# A nanobody against a Pseudomonas MGMT family protein

The surface this nanobody covers on its target, an MGMT family protein from Pseudomonas sp., centres on a helix that presents both nonpolar and polar side chains. Around it lie the end of another helix, a loop from the middle of the chain and the C-terminal tail.

Target sequence: MTEHPTACDDPPHPSPAEIRRTALYLTLHQVPQGKVVSYGELAAMAGLGRAARWVGRLLSQLPHDTTLPWHRVLGAGGRISLPAGTASGDEQRARLRAEGVTVSNNRVDIRRHGWRPIEHSG

Starting nanobody: QVQLQESGGGLVQSGGSLRLSCAASRNISSLDAVGWYRQAPGNQRELVASITNYGTTLYVDSVKGRFTISRDIAENTVYLQMNSLNPEDTAVYYCKGERLYRGRIDTYWGKGTQVTVSS

The predicted pose of the binder on its target:
Amino acid sequence: MTEHPTACDDPPHPSPAEIRRTALYLTLHQVPQGKVVSYGELAAMAGLGRAARWVGRLLSQLPHDTTLPWHRVLGAGGRISLPAGTASGDEQRARLRAEGVTVSNNRVDIRRHGWRPIEHSG
Amino acid sequence: QVQLQESGGGLVQSGGSLRLSCAASRNISSLDAVGWYRQAPGNQRELVASITNYGTTLYVDSVKGRFTISRDIAENTVYLQMNSLNPEDTAVYYCKGERLYRGRIDTYWGKGTQVTVSS
């Protein structure tokens, strides 16, 4: 039997689901304090297309004590998707306000607070 | 424990190019992402670009089209190619490694390398 070097393979290949989760969480971590993104924008930035349903599910899987800024993720037009009166919805609004983000009528002004990788004039 | 070391900074004239390197002390693939950040005097440190272990890249708009992040697994190094530099790019540039575990991120910072763009 011919001996070939059987070096250990690279770490096990992650499943497609693990790749999506990792990309999304690491992208979410980049969203700065005082800035917000939509579900679709976050998915696009993470290389996942506009899979907004996946974003919501992946955010719901975060542990209670996560340091990832899930509160900075909003629906289209700056809408807060979590219902008022729920613990998570109330916490999201509180965290945004603590960061200096104005929340009015269940919306955030995305022109003021949106995190968009747009080259500014200078 | 991963240690990161930046190199490649320096003084360059406006319109010029630099390539920054972020060398890892151990297998770079053990990090889920590596990013470049910069901090000008009096400002907060801000993201410039990042790349995941799976090749997904993210750029802030102010550098998109001018900067390219890439990874060389064999060399345990992440690069930032910076083209068309202008004085507003002047800053200390830091490499950040991230490891995602169970919804938490462990963060590793390099010491930084100065980039100065003269007019």

Residues are numbered sequentially along each chain, not by an antibody scheme. All structures and binding effects here are computed, and none is measured. Each variant is compared with the parent, the best design so far, which is replaced only by an improvement.

## The binding loops around the helix

If p.Ile105Asn goes into the binder, is the complex more or less stable? Less stable, by prediction. In the parent, Ile105 of CDR3 rests against target His29 and Leu68, whereas the variant cannot be placed reliably. Losing a branched hydrocarbon may cost packing that a polar amide does not repay in this parent.

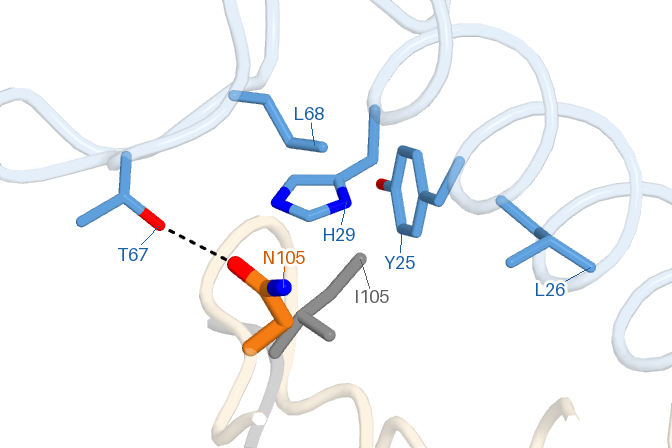
Binder p.Ile105Asn near target His29 and Leu68, with the old side chain gray, the new one orange and target residues blue. Dashes in these pictures mark polar contacts in a single prediction; some don't hold up in repeat predictions, and the text doesn't count them.

Does p.Thr56Tyr improve on the parent's binding? No, predicted binding is on a par. Thr56 in CDR2 only grazes target Met45 and Ala46. The longer tyrosine lies against both, reaches target Gly47 and hydrogen bonds to the Met45 backbone. These added contacts bring no evident gain, so threonine stays.

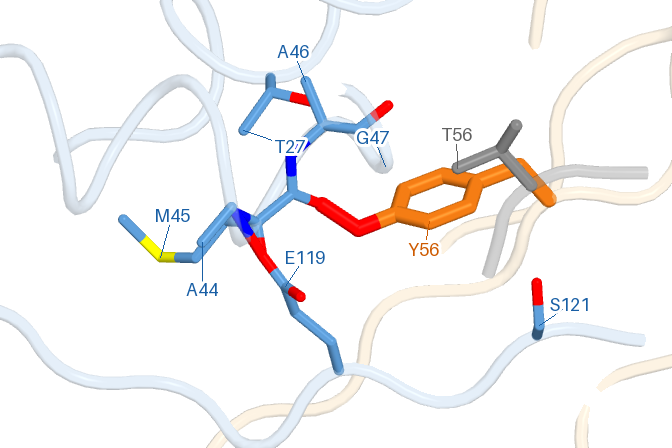
Binder p.Thr56Tyr beside target Met45, Ala46 and Gly47.

Does p.Gly103Pro do anything to binding? Yes, it weakens it in the prediction. The backbone of Gly103 in CDR3 hydrogen bonds to target Thr66, and the variant has no dependable pose. Proline restricts the backbone and lacks an amide hydrogen, either of which could disturb the meeting of the two loops.

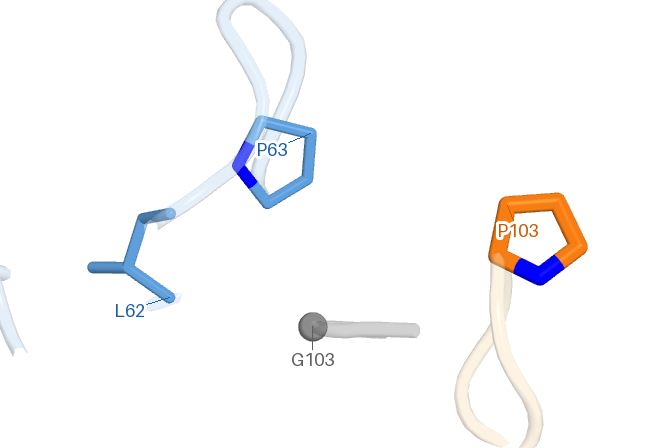
Binder p.Gly103Pro, laid onto the parent's pose, with target Leu62 and Pro63.

Would p.Arg102Lys compromise the binder's hold? Unlikely; the predicted hold stays about the same. Arg102 in CDR3 just brushes target Pro63. Lysine preserves the positive charge, which may be enough, although its own placement is uncertain.

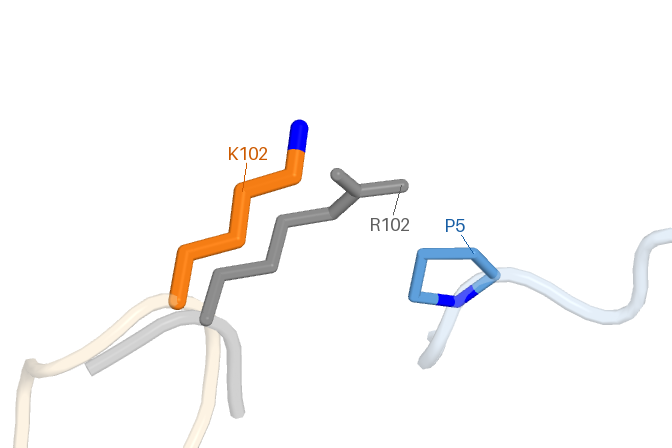
Binder p.Arg102Lys with target Pro5.

Is p.Asp32Tyr bad news for binding? Yes, the prediction is worse. Asp32 in CDR1 sits against target Thr22, and no trustworthy arrangement emerges with tyrosine. A bulky ring may be a poor replacement for a short, charged side chain beside the helix.

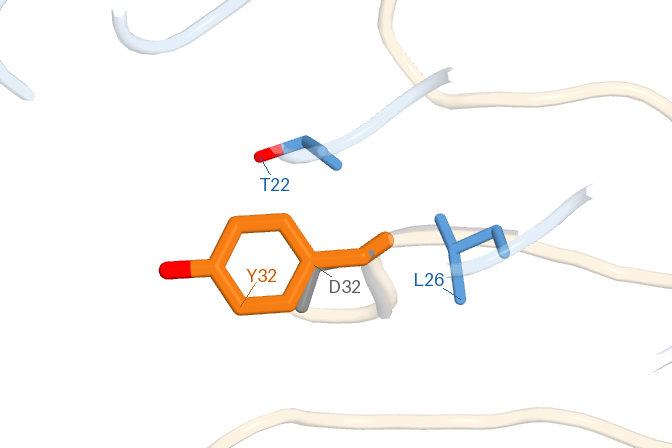
Binder p.Asp32Tyr, overlaid on the parent's pose, with target Thr22 and Leu26.

With p.Asp32Glu instead, is the complex more or less stable? It is computed to be less stable. The contact with target Thr22 can no longer be assigned with confidence. Glutamate keeps the charge and adds a methylene group, which suggests that side-chain length matters here.

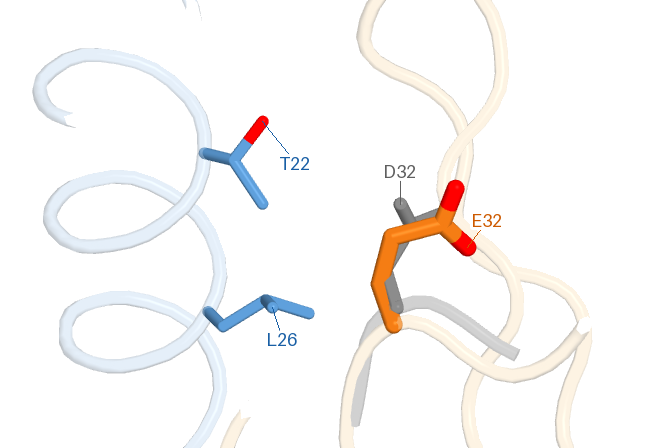
Binder p.Asp32Glu near target Thr22 and Leu26.

Compared with the parent, does the p.Tyr59Phe variant bind better? No, modelled binding is much the same. Tyr59 in CDR2 lightly touches target Pro117. Phenylalanine, which lacks the hydroxyl, leans on target His120 and forms a hydrogen bond between its backbone and that of target Ile118. Tyrosine is retained.

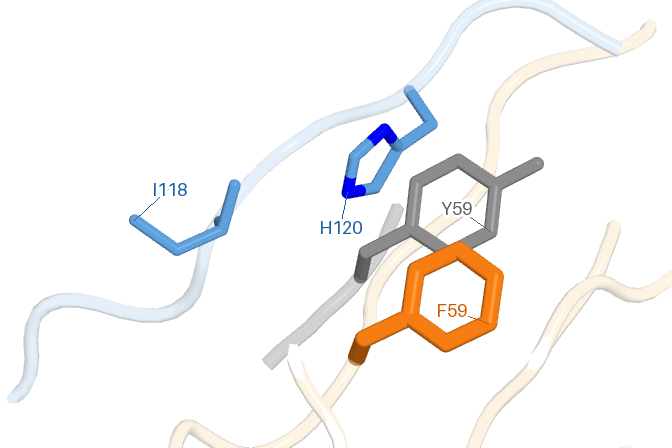
Binder p.Tyr59Phe beside target Ile118 and His120.

Does p.Tyr54Arg affect binding at all? Yes, it is predicted to weaken it. The ring of Tyr54 in CDR2 covers target Pro14, Ile19 and Thr22, while the arginine variant has no convincing placement. This largely nonpolar patch probably suits a flat ring better than a flexible, charged chain.

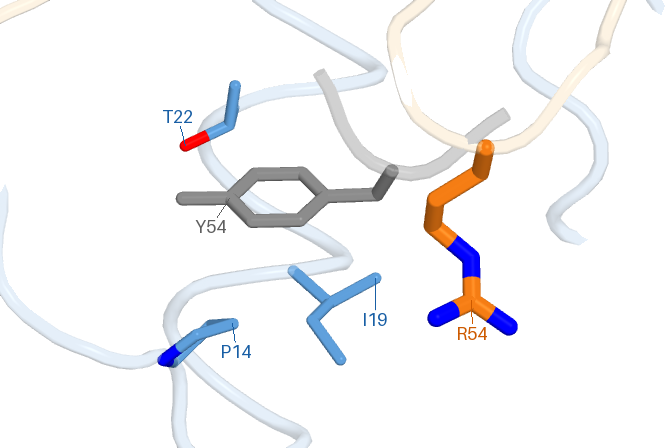
Binder p.Tyr54Arg with target Pro14, Ile19 and Thr22.

Is p.Ile105Ser likely to loosen the hold? Yes, a looser hold is expected. Serine is small and polar, and probably cannot reproduce isoleucine's packing against target His29 and Leu68. Its actual contacts remain unresolved.

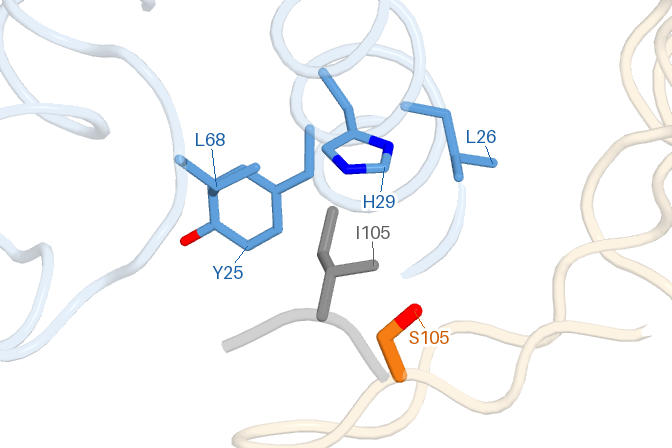
Binder p.Ile105Ser among target Tyr25, Leu26, His29 and Leu68.

Does p.Tyr54Asp spell trouble for binding? Yes, predicted binding declines. The ring that covers target Pro14, Ile19 and Thr22 is gone, and the pose becomes uncertain. Since both charges fare poorly at this position, loss of aromatic packing is a likelier cause than the sign of the charge.

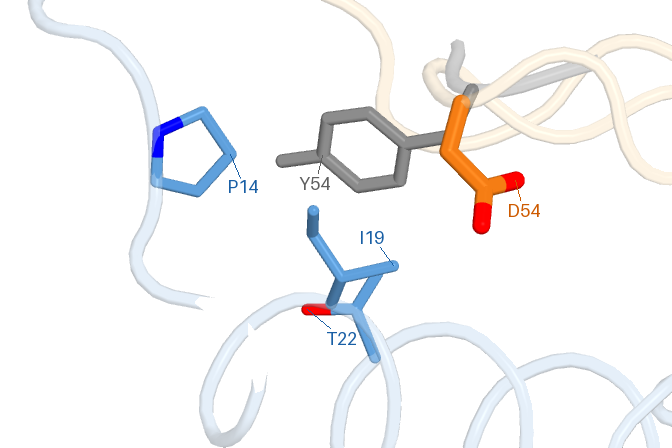
Binder p.Tyr54Asp with target Pro14, Ile19 and Thr22.

## CDR3 at target His29

If the binder takes p.Glu98Met, does the complex become more or less stable? Far more stable, by prediction, and this variant becomes the parent. Glu98 in CDR3 lies against target Leu26 and His29 and hydrogen bonds to His29 and Gln30. Methionine keeps only the His29 packing.

Nearby, binder Lys96 now meets His29 and hydrogen bonds to it, while binder Ser50 replaces Tyr37 as a partner for Gln30. A plausible reading is that burying a carboxylate costs more in lost water interactions than its hydrogen bonds return, a cost that uncharged methionine avoids.

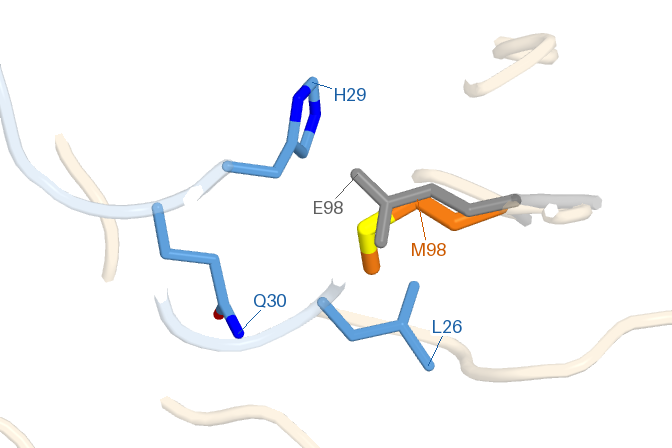
Binder p.Glu98Met beside target Leu26, His29 and Gln30.

Against this parent, does p.Ile105Asn improve binding? Yes, predicted binding improves, and the substitution is carried forward. Isoleucine contacts target Leu26, His29 and Leu68. Asparagine hydrogen bonds to target His29 and Thr67 and nestles against Thr67 and Leu68.

The pose shifts, bringing binder Ser50 onto target Leu26 and binder Thr52 onto target Thr22 and Ala23. Binder Asp32 and Thr57 ease away from target Thr22 and His120, respectively. The same substitution is unfavorable alongside Glu98, so its value depends on Met98, perhaps through the rearranged bonding around His29.

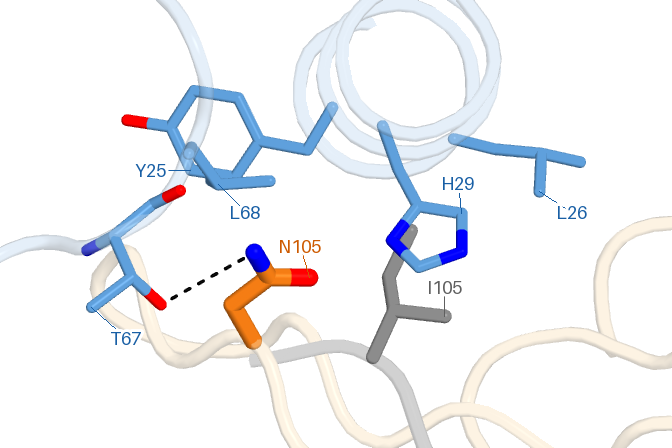
Binder p.Ile105Asn near target Leu26, His29, Thr67 and Leu68.

## CDR2 along the helix

Does p.Ile51Trp make any difference to binding? Yes, it greatly weakens computed binding. Ile51 in CDR2 hardly reaches target Leu26, and tryptophan finds no lasting target contact. The nanobody moves: its Ala33 and Ser50 leave target Leu26, and its Leu47 leaves target Gln30. New contacts from binder Asp32 to Leu26 and from binder Leu58 and Tyr59 to the tail do not compensate. The large ring may act indirectly, by distorting the binder's own packing.

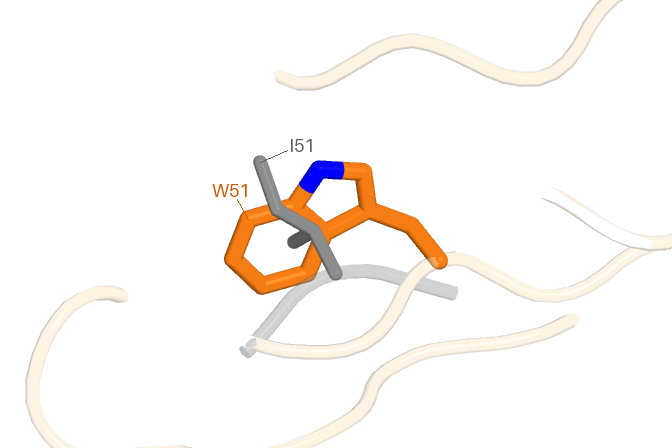
Binder p.Ile51Trp, with no target residue close enough to be drawn.

Would p.Tyr54Arg compromise the hold of the current parent? Yes, severely, according to the prediction. Tyr54 now touches target Glu18 and hydrogen bonds to it, besides covering target Pro14, Ile19 and Thr22. Arginine could in principle pair with that glutamate, but no reliable pose results, again suggesting that the ring matters.

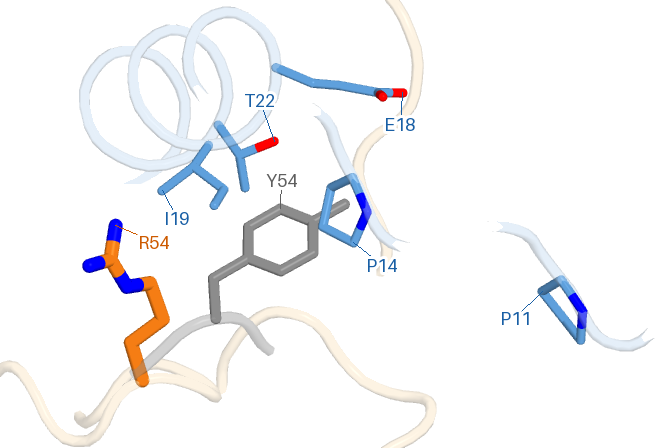
Binder p.Tyr54Arg among target Pro14, Glu18, Ile19 and Thr22.

## The CDR3 tip and the target's middle loop

Is p.Gly103Asp bad news for binding? No, the prediction is good news, and this variant becomes the parent. Gly103 by now only skims target Pro63 and Thr66. Asp103 uses its backbone to hydrogen bond with target Thr67, including that residue's backbone.

Binder Arg102 also settles against target Tyr25 and Pro63 and bonds to the backbone of target Gln61. In exchange, binder Asn105 lets go of Thr67, and binder Ser50 of target Leu26. Since aspartate's new bonds come from its main chain, the benefit may lie in loop shape more than in charge.

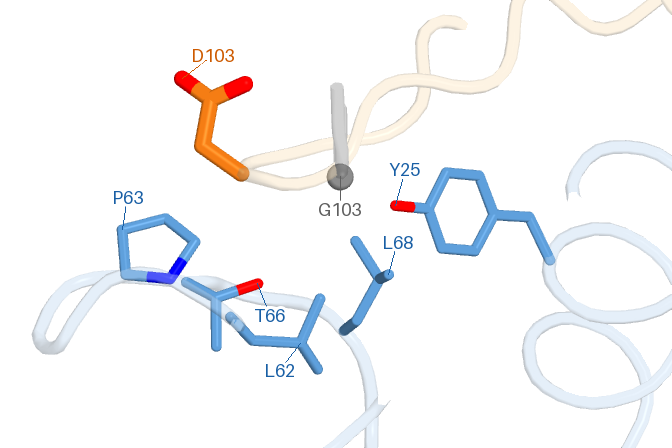
Binder p.Gly103Asp near target Tyr25, Pro63, Thr66 and Leu68.

Would p.Tyr101His leave the complex more or less stable? About equally stable, as modelled, so tyrosine stays. Either ring at this CDR3 position makes only glancing contact with target Tyr25 and Leu68. Binder Asn105 trades target His29 for Thr67, apparently an even exchange.

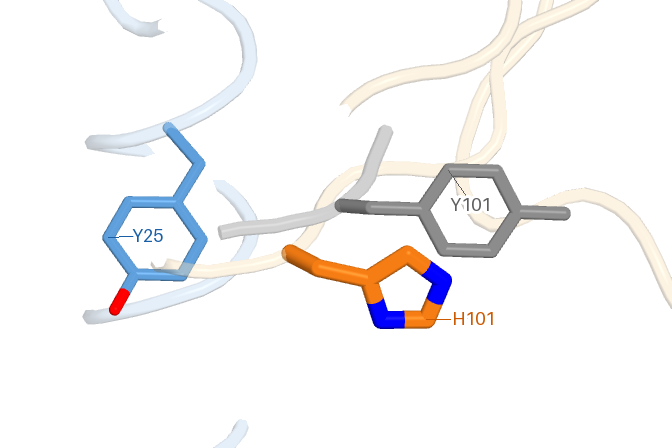
Binder p.Tyr101His beside target Tyr25.

## Near target Thr22 and Met45

Does the p.Asp32Leu variant bind better than its parent? No, predicted binding falls sharply. Asp32 now scarcely meets target Thr22, and the leucine variant cannot be positioned with confidence. So faint a contact does not explain the loss. With tyrosine and glutamate also unfavorable, aspartate may be supporting the shape of CDR1.

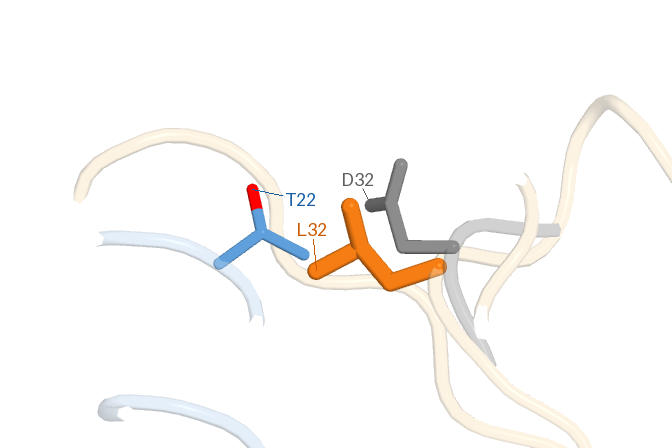
Binder p.Asp32Leu beside target Thr22.

Does p.Leu58Val have any effect on binding? Yes, it is predicted to weaken it greatly. Leu58 in CDR2 presses on target Met45, whereas the shorter valine only grazes target Thr27, Gln30, Met45 and Ala46. Binder Asp61 also loses its packing and hydrogen bond with target Glu119, although binder Ser50 regains target Leu26. Leucine's reach seems to matter as well as its nonpolar character.

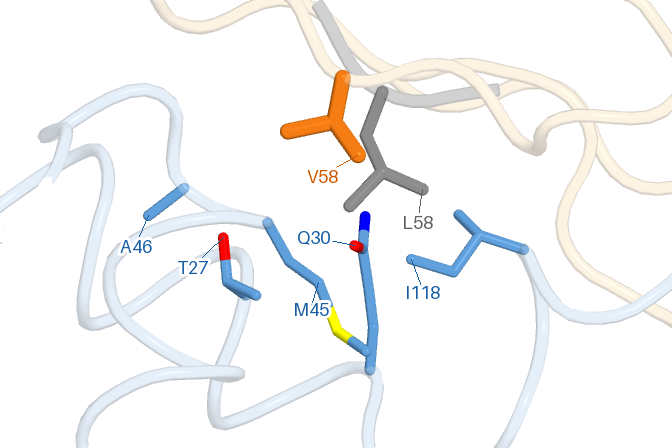
Binder p.Leu58Val among target Thr27, Gln30, Met45 and Ala46.

## The whole interface

The best design carries p.Glu98Met/p.Gly103Asp/p.Ile105Asn. It is predicted to bind far better than the starting nanobody, with a confidently modelled interface.

Final nanobody: QVQLQESGGGLVQSGGSLRLSCAASRNISSLDAVGWYRQAPGNQRELVASITNYGTTLYVDSVKGRFTISRDIAENTVYLQMNSLNPEDTAVYYCKGMRLYRDRNDTYWGKGTQVTVSS

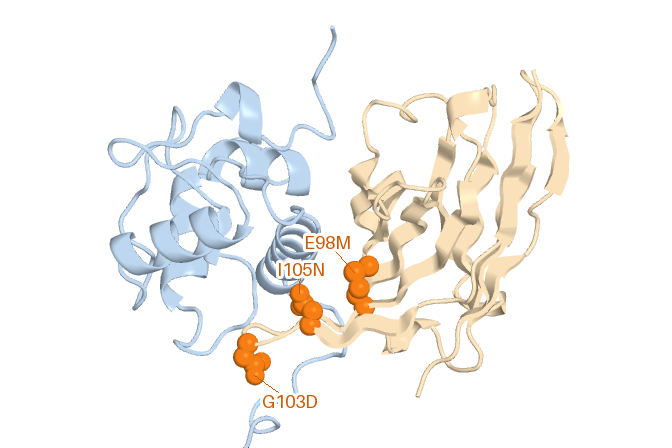
The final complex, with the target pale blue, the binder pale orange and the side chains that differ from the start as orange spheres.

Along the target helix, the predictions favor nonpolar packing with hydrogen bonds beside it. Binder Ala33, Thr52, Met98 and Leu100 surround target Leu26, with methionine strongly preferred to glutamate at 98. Binder Lys96 and Asn105 bond to target His29, and binder Ser50 to target Gln30. The amide at 105 is favored only once Met98 is present.

Around this centre, they favor an aromatic binder Tyr54 over target Pro14, Glu18, Ile19 and Thr22, and a full-length Leu58 against target Met45. At the target's middle loop, aspartate is preferred at binder position 103, with its backbone bonded to target Thr67 and binder Arg102 alongside. The binder's framework residues Leu47, Val60 and Asp61 contact the target's tail.

The substitutions tried at binder positions 56, 59, 101 and 102 change little. The predictions argue against a charged residue at 54, proline at 103, tryptophan at 51, shortening Leu58 to valine, and replacing Asp32, however slight its contact with the target appears.